Editing a nanobody against Ig-like protein group 2

The target is Ig-like protein group 2 from Mucilaginibacter yixingensis.

Target sequence, possibly a single domain: MKVKRIYGILFLILMIGAFSCQKADLQSVLQSISFNDQTLNLKVGDTQTLKPVFTPDSFSTLPVVWSTGDESVVTVSQTGIIYATSPGTTWVSVKDKNSATKGKLVIVVTN

Starting nanobody, numbered sequentially: EVQLVESGGGLVQAGGSLRLSCVASGIDFDSFALAWYRQPPGNERDWVATIFGSDEYYADSVKGRFTVSRDNAKNTLYLQMNSLEPEDTATYYCWDVWGPIWGQGTLVTVSS

The two are predicted to dock like this:
């Protein structure tokens, strides 16, 4: 009886330990950068600060790089402020500086 | 590799209609934002319309006359152009918003 209880406890501790390692690995890795909407429609001359969502949100203070697909349609600052320059459709992206993880948003500019 | 092929251009009288097609290959068509642009003779390229998912966007100059649509089974983007005006004369291009890929264009001439 005592020997069976000891083995049962050791088995449960091993299963808990393995499960905890999997959980810790997910919390230590940036999984995605996204936007709440997949498109944003602006008028020429509009400006807006983009607010990307990091998963997990503990990564929200990481250094990022902002890019636009077409500066003649929309510009983006390195702080995520966009300016709508002329009618058209392009994208803005935000990328983790140190990984390939990025999020993209379609920008449609109308008059 | 993304490839875009436009067709359906031609000569039409003012008030007439045309439907342009853009066949796309090498993309996940359902997740792509696709656009129509046009370049009038001697002028810069102008945005016409965009479709992304179920969302459709139009330039003011074509709103109410042009309709963008897509057929996902055929990987094809359409531009239905009604009530054509001489000012609509241009080479029309299909464009993949996510990449630098332009089609070769199809010429539309609207005679007065």
């Amino acid at each position: 009886m005592k020997v069976k209880r000891i083995y049962g406890i050791l088995f449960l501790i091993l299963m808990i330990g393995a499960f905890s390692c999997q959980k810790a690995d997910l919390q230590s890795v940036l999984q995605s950068i996204s936007f709440n909407d997949q498109t944003l429609n602006l008028k020429v001359g509009d400006t807006q600060t983009l607010k990307p969502v990091f998963t997990p949100d503990s990564f929200s203070t990481l250094p990022v790089v902002w890019s636009t697909g077409d500066e003649s349609v929309v510009t983006v600052s390195q702080t995520g402020i966009i300016y709508a320059t002329s009618p058209g459709t392009t994208w803005v992206s935000v990328k983790d500086k140190n990984s390939a993880t990025k999020g993209k948003l379609v920008i449609v500019v109308t008059n | 590799e993304v490839q875009l092929v436009e067709s359906g251009g031609g000569l039409v009288q003012a008030g007439g209609s045309l439907r342009l097609s853009c066949v796309a290959s090498g993309i996940d068509f359902d997740s792509f934002a696709l656009a129509w642009y046009r370049q009038p003779p001697g002028n810069e390229r102008d945005w016409v319309a965009t479709i992304f998912g179920s969302d459709e966007y139009y330039a003011d100059s074509v709103k109410g006359r042009f309709t963008v649509s897509r057929d996902n089974a055929k990987n094809t983007l359409y531009l239905q152009m009604n009530s054509l005006e001489p000012e609509d004369t241009a080479t029309y291009y299909c464009w993949d918003v996510w990449g630098p890929i332009w089609g070769q264009g199809t010429l539309v001439t609207v005679s007065s």

All structures and binding outcomes here were computed, and none was measured.

1. The first design applied Y57V/W95D/V97A to the starting nanobody, the initial template. Tyr57 in CDR2 had hydrogen-bonded to target Thr39 and rested against Asn41 and Val108. In CDR3, Trp95 touched target Thr89, while Val97 touched Thr89 and Thr90 and made a backbone hydrogen bond to Trp91. Predicted affinity fell sharply, and no reliable complex emerged. Shrinking all three side chains probably removed too much packing surface.

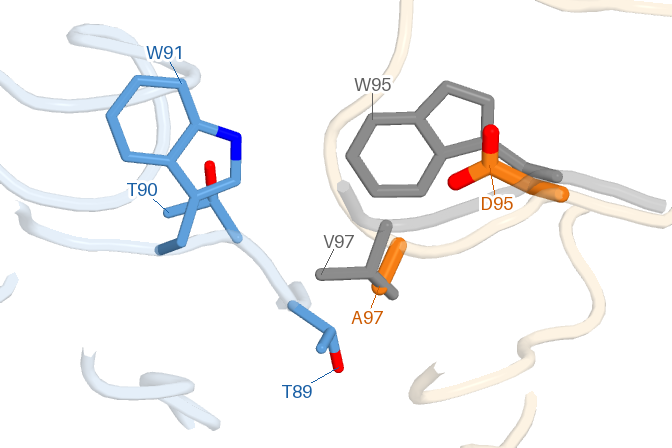
V97A and W95D overlaid on the earlier pose near target Thr89, Thr90 and Trp91, with old side chains gray, new ones orange and target residues blue. Only one of the repeated predictions is pictured each time, with dashes for its possible hydrogen bonds; the text goes by what most predictions agree on, which may be fewer bonds.

2. T50M/Y57A changed CDR2, where Thr50 had both touched and hydrogen-bonded to target Thr89, and Tyr57 lay across target Asn41 and Val108. This design was far inferior by the score and had no dependable pose. Methionine lacks threonine's hydroxyl and alanine cannot cover what a ring covers, so either edit could have been responsible.

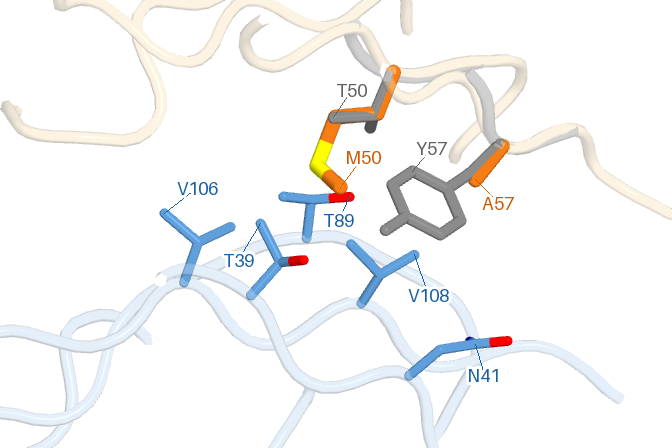
T50M and Y57A overlaid on the earlier pose, with target Thr39, Asn41, Thr89, Val106 and Val108.

3. Next came F52L/Y58W, also in CDR2. Phe52 had contacted target Gln38, Thr39 and Val106, whereas Tyr58 only grazed target Thr110. The pair was predicted to be tolerated, with little change, and the template stayed. Leu52 kept only Thr39, and Trp58 made no lasting contact. The binder's Tyr57 gained a hydrogen bond to target Asn41, while its Trp47 and Val97 lost some packing. The ring at 52 appeared dispensable.

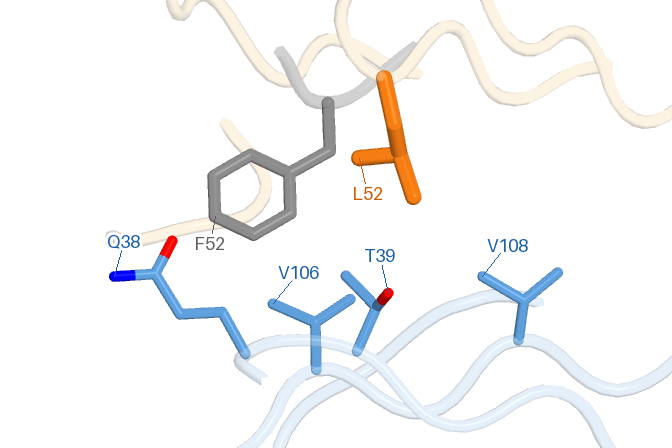
F52L beside target Gln38, Thr39, Val106 and Val108.

4. P100D replaced a CDR3 proline that had no steady contact with the target. The predicted effect was positive, and this design became the template. Asp100 merely brushed target Trp91, and the binder's Phe52 and Trp98 lost contact with target Val106 and Trp91, respectively. The contacts do not explain the gain, though removing proline's backbone constraint may have let the loop settle differently.

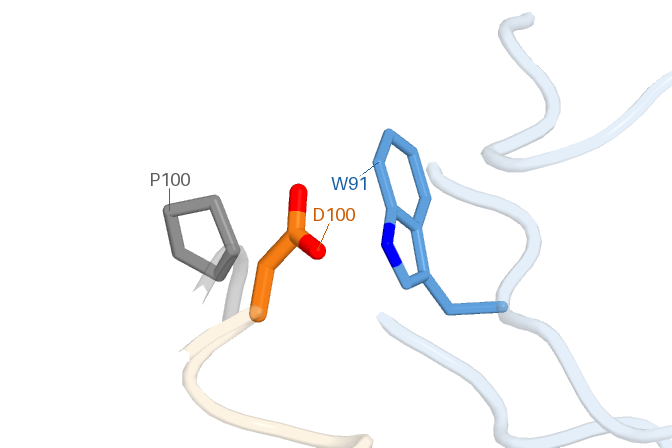
P100D near target Trp91, with the old binder laid onto the new pose.

5. In Y57D/V97Y, the outgoing Tyr57 had covered target Asn41 and Val108, and Val97 had nestled against target Thr89, Thr90 and Val106. The edits were predicted to be severely damaging, and the binder could not be placed with confidence. Aspartate would bring a charge near nonpolar Val108, and tyrosine may have been too large for the valine's space.

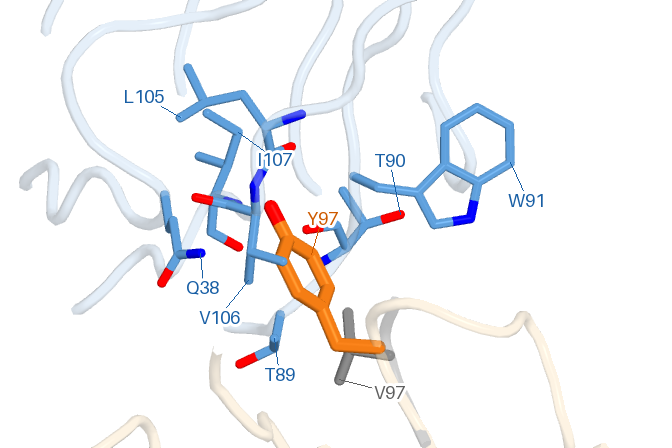
V97Y overlaid on the earlier pose among target Gln38, Thr89, Thr90, Trp91, Leu105, Val106 and Ile107.

6. F52D/W98A removed two aromatic side chains. Phe52 had touched target Gln38 and Thr39, and Trp98 in CDR3 had leaned on target Lys104 and Val106, with a backbone hydrogen bond to Lys104. Predicted affinity rose, and both edits entered the template. Asp52 touched and hydrogen-bonded to Thr39, and Ala98 kept the backbone bond, which needs no large side chain. The binder's Trp95 reached target Trp91, although its Trp47 left Thr110. Less bulk may have allowed a better fit, but neither edit was tested alone.

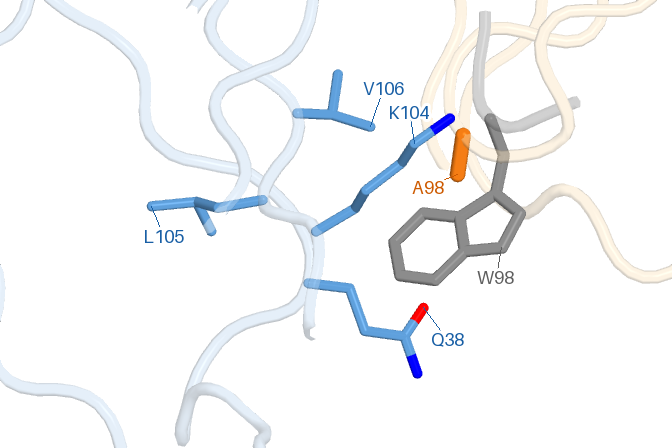
W98A with target Gln38, Lys104, Leu105 and Val106.

7. F32D/D52F altered Phe32 in CDR1, which had touched target Gln38, and Asp52, the hydrogen-bond partner of target Thr39. By the score, the result was inferior to the template. Asp32 had no stable contact, and the restored Phe52 touched Thr39 without bonding to it. Renewed bulk at 52 or the new charge at 32 could have caused the decline.

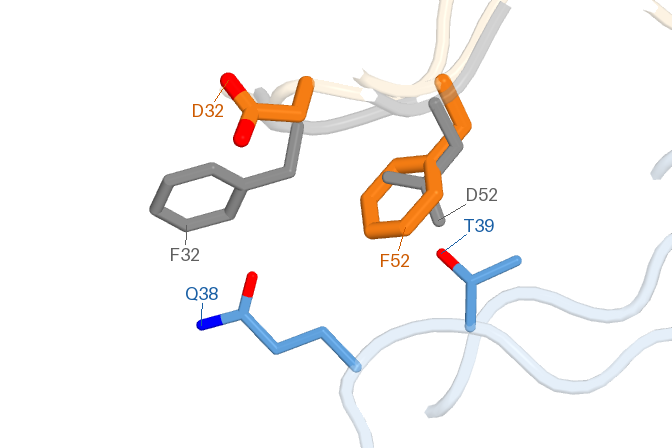
D52F and F32D near target Gln38 and Thr39.

8. S31D/D52V paired an edit at Ser31, a CDR1 residue with no steady target contact, with another replacement of Asp52 beside target Thr39. This was predicted to be advantageous and became the template. Asp31 stayed clear of the target, and Val52 touched Thr39 with no hydrogen bond, so that bond was apparently optional. The binder's Tyr57 bonded to target Asn41, and its Asp100 settled against target Trp91. These indirect gains may account for the result.

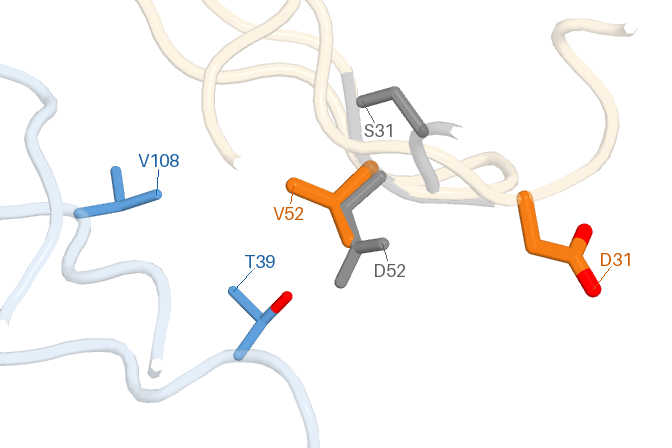
D52V and S31D, with target Thr39 and Val108.

9. With V52I/D100L, the residues replaced were Val52, against target Thr39, and Asp100, against target Trp91. The predicted effect was strongly negative. Both new side chains kept those partners, but framework Trp47 lost its hydrogen bond to target Thr89, and the binder's Trp95 and Val97 lost target Trp91 and Val106, respectively. Since leucine had been tolerated at 52, the hydrophobic residue at 100 was the likelier cause, though isoleucine's different branching could also have mattered.

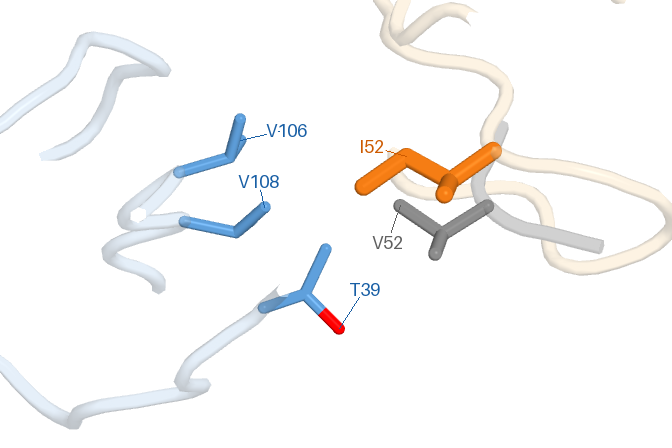
V52I next to target Thr39, Val106 and Val108.

10. V97L/D100F enlarged two CDR3 residues: Val97, which had contacted target Thr89, Thr90 and Val106, and Asp100, beside target Trp91. Predicted affinity fell a long way. Leu97 added Trp91 to its partners, Phe100 touched Gly69 and Trp91, and the binder's Trp47 regained target Thr110. However, its Trp95 lost Thr90 and Trp91, and its Tyr57 lost the bond to Asn41. The larger side chains may have displaced useful contacts while making their own.

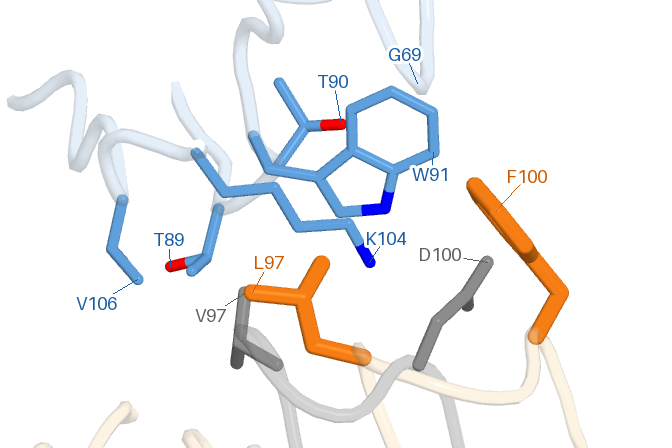
V97L and D100F among target Gly69, Thr89, Thr90, Trp91, Lys104 and Val106.

11. F32A/V52S/Y57F followed. By then Phe32 had no steady target contact, Val52 touched target Thr39, and Tyr57 hydrogen-bonded to target Asn41 while lying over Asn41, Val108 and Thr110. The design was superior by the score and took over as the template. Ala32 remained off the target, Ser52 hydrogen-bonded to Thr39, and Phe57 preserved the ring's packing, suggesting that the tyrosine hydroxyl was unnecessary. The binder's Trp47 gained target Thr89 and Val108, and its Thr50 gained Val108. A snugger fit on these strands plausibly helped, but the credit cannot be divided among the edits.

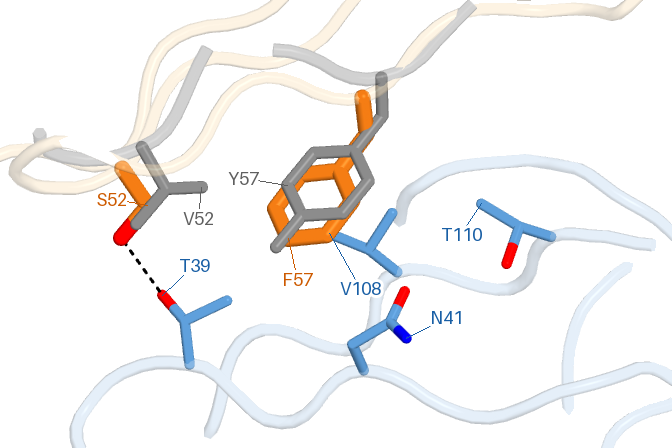
Y57F and V52S with target Thr39, Asn41, Val108 and Thr110.

12. F57I/D100F exchanged Phe57, spread over target Asn41, Val108 and Thr110, and Asp100, now only skimming target Trp91 and Lys104. The pair was predicted to be highly damaging, leaving no trustworthy binding mode. Isoleucine is hydrophobic but lacks a ring's flat face, and Phe100 had already appeared in design 10, so both edits were suspect.

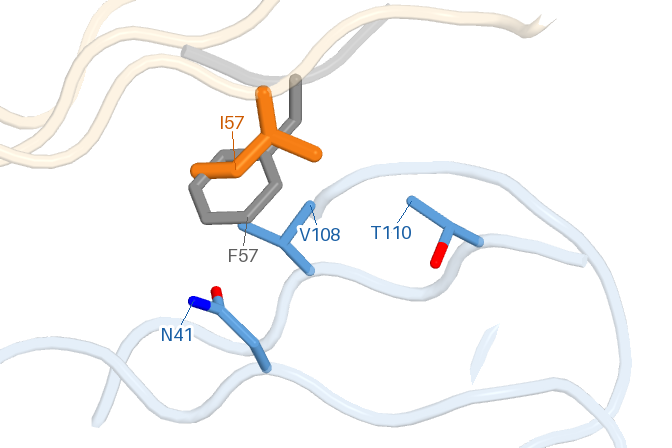
F57I beside target Asn41, Val108 and Thr110.

13. W95R/D100Y changed Trp95, which had spanned target Thr89, Thr90 and Trp91, along with Asp100 at the fringe of target Trp91 and Lys104. The design proved far inferior by the score, and its placement was uncertain. Arginine would substitute a flexible, charged chain for a broad ring on an uncharged patch, while tyrosine again put bulk at 100.

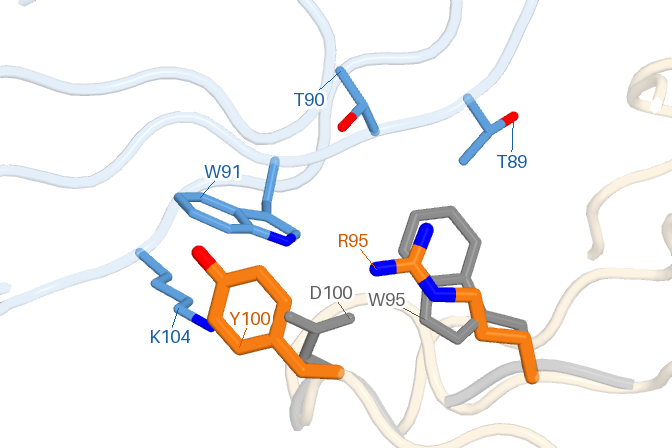
D100Y and W95R overlaid on the earlier pose near target Thr89, Thr90, Trp91 and Lys104.

14. D31R/V97T/D100Y involved two peripheral residues, Asp31 near target Gln38 and Asp100 near target Trp91 and Lys104, plus Val97, seated among target Thr89, Thr90, Trp91 and Val106. Predicted affinity fell steeply, with no convincing pose. Threonine matches valine's shape but would put a hydroxyl into a packed site. Losing both negative charges was another possible cause.

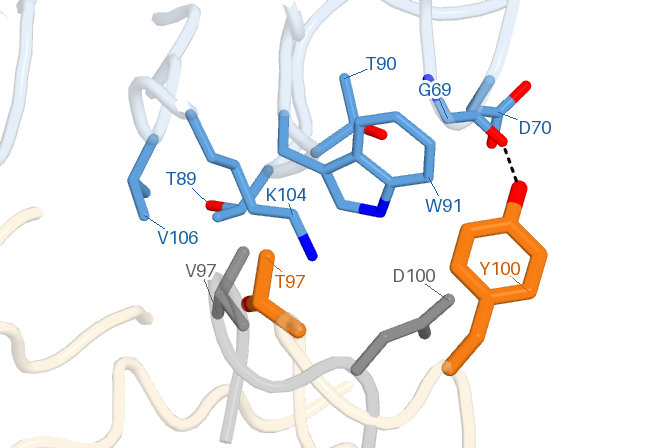
V97T and D100Y with target Gly69, Asp70, Thr89, Thr90, Trp91, Lys104 and Val106.

15. F57N/W95F replaced the ring over target Asn41, Val108 and Thr110 and the ring over target Thr89, Thr90 and Trp91. The predicted effect was negative. Asn57 retained Val108 and Thr110, and the binder's Asp55 picked up a hydrogen bond to Asn41. Phe95 only grazed Thr89, however, and the binder's Trp47 lost packing against Thr89 and Val108. The new bond apparently could not make up for the smaller contact surface.

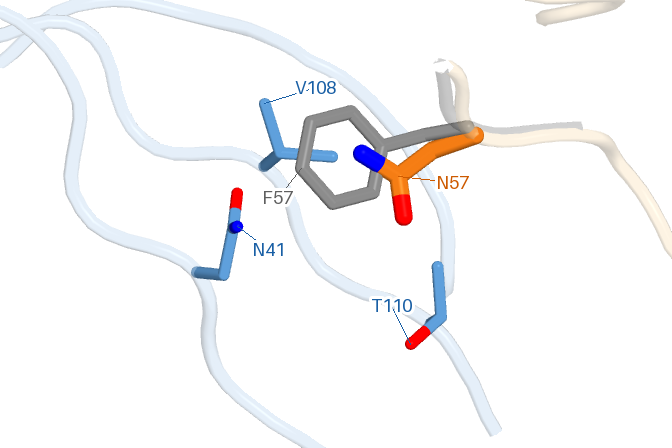
F57N near target Asn41, Val108 and Thr110.

16. S52Y was a single edit to the serine that had touched and hydrogen-bonded to target Thr39. Predicted affinity fell. Tyr52 still touched Thr39 but made no hydrogen bond, and the binder's Trp47 and Thr50 lost packing against target Thr89 and Val108, respectively. Because valine had served without that bond, the ring's bulk probably contributed by shifting its neighbors.

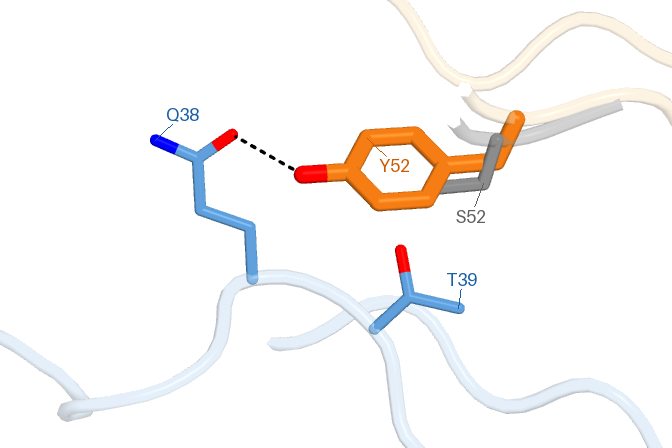
S52Y beside target Gln38 and Thr39.

17. T50Y/S52D altered Thr50, which had hydrogen-bonded to target Thr89 and touched Thr89 and Val108, and Ser52, bonded to target Thr39. The predicted effect was severely negative, and no credible complex formed. Aspartate at 52 had been accommodated in design 6, so crowding by Tyr50 seemed the more likely explanation.

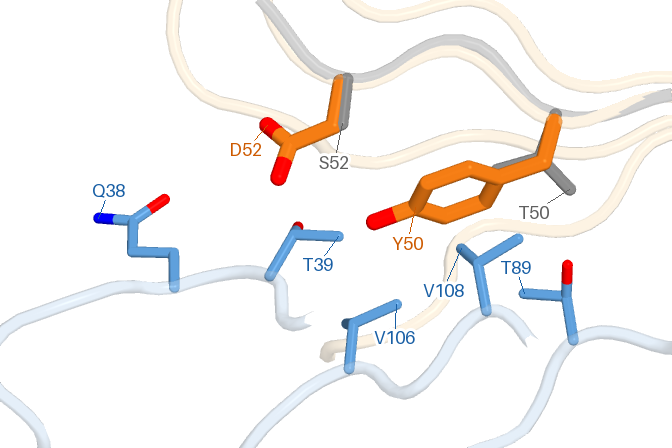
T50Y and S52D overlaid on the earlier pose with target Gln38, Thr39, Thr89, Val106 and Val108.

18. S52D/F57S replaced Ser52 at target Thr39 and Phe57 over target Asn41, Val108 and Thr110. By the score it was greatly inferior, again without a reliable pose. Serine would leave the ring's patch largely uncovered, which fits the other designs that shrank 57, although a cost from Asp52 in this template could not be excluded.

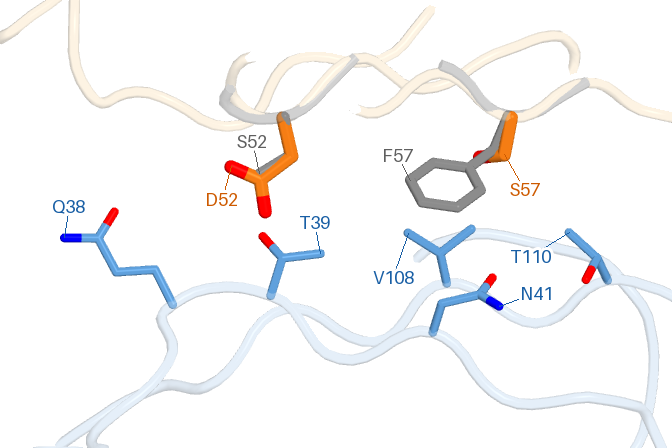
F57S and S52D overlaid on the earlier pose with target Gln38, Thr39, Asn41, Val108 and Thr110.

19. T50V/A98V introduced valines at Thr50, hydrogen-bonded to target Thr89, and Ala98, whose backbone bonded to target Lys104. The edits were predicted to be very damaging. Val50 still touched target Thr89 and Val108 but lost the hydrogen bond, while Val98 kept its backbone bond and added packing against Lys104. The binder's Trp47 and Trp95 lost packing against target Thr89 and Trp91, respectively. As valine nearly matches threonine in shape, the missing hydroxyl was a plausible cause, though branching at 98 may also have disturbed CDR3.

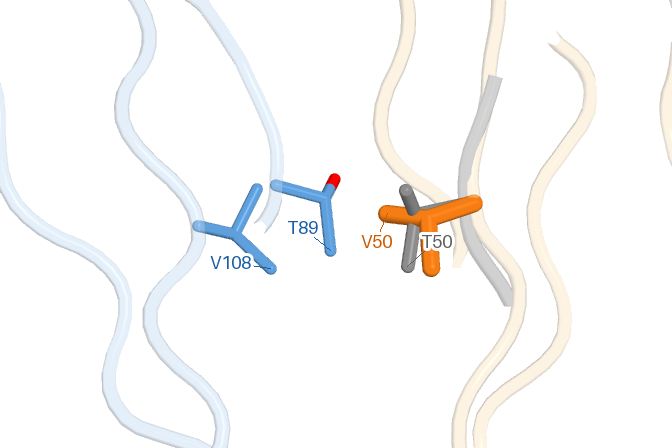
T50V against target Thr89 and Val108.

Design 11 was the best overall and far superior to the start by the score, with a confidently predicted interface. Relative to the starting nanobody, it carried S31D/F32A/F52S/Y57F/W98A/P100D.

Final sequence: EVQLVESGGGLVQAGGSLRLSCVASGIDFDDAALAWYRQPPGNERDWVATISGSDEFYADSVKGRFTVSRDNAKNTLYLQMNSLEPEDTATYYCWDVAGDIWGQGTLVTVSS

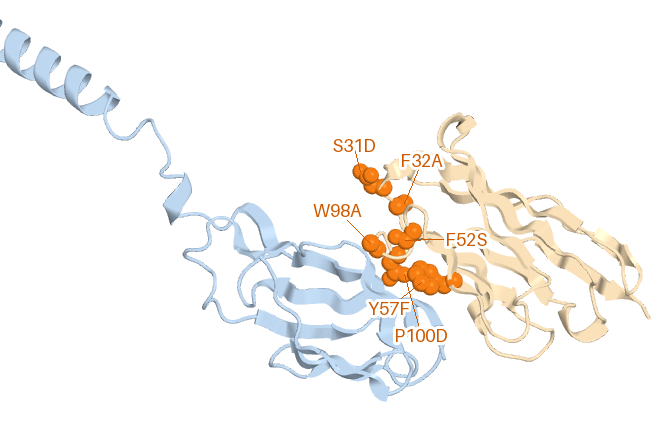
The final complex, with the target pale blue, the binder pale orange and side chains that differ from the start as orange spheres.

The predictions favor a binder that covers the target's strand surface at Thr89 to Trp91, Val106 and Val108. Target Thr89 is the hub, hydrogen-bonding to the binder's Tyr37, Trp47 and Thr50. Binder Ala33 against target Val106 and binder Asp60 bonded to target Asn111 complete the interface, though like Tyr37 and Trp47 they were never varied.

On the binder, the favored side chains are threonine at 50, an aromatic ring at 57 over target Asn41, Val108 and Thr110, broad tryptophan at 95, and compact, nonpolar valine at 97. Position 52 accepts several residues but is best kept small, such as serine bonding to target Thr39. Alanine suffices at 98, where the backbone binds target Lys104, and aspartate is preferred at 100.

The predictions argue against removing the ring at 57, replacing residues 50, 95 or 97, placing a ring at 52, or putting large hydrophobic or aromatic residues at 100. Most of these preferences rest on combined edits, with only P100D and S52Y tested alone. Several designs added a contact yet lost predicted affinity, so an edit is best judged by what happens to the whole interface.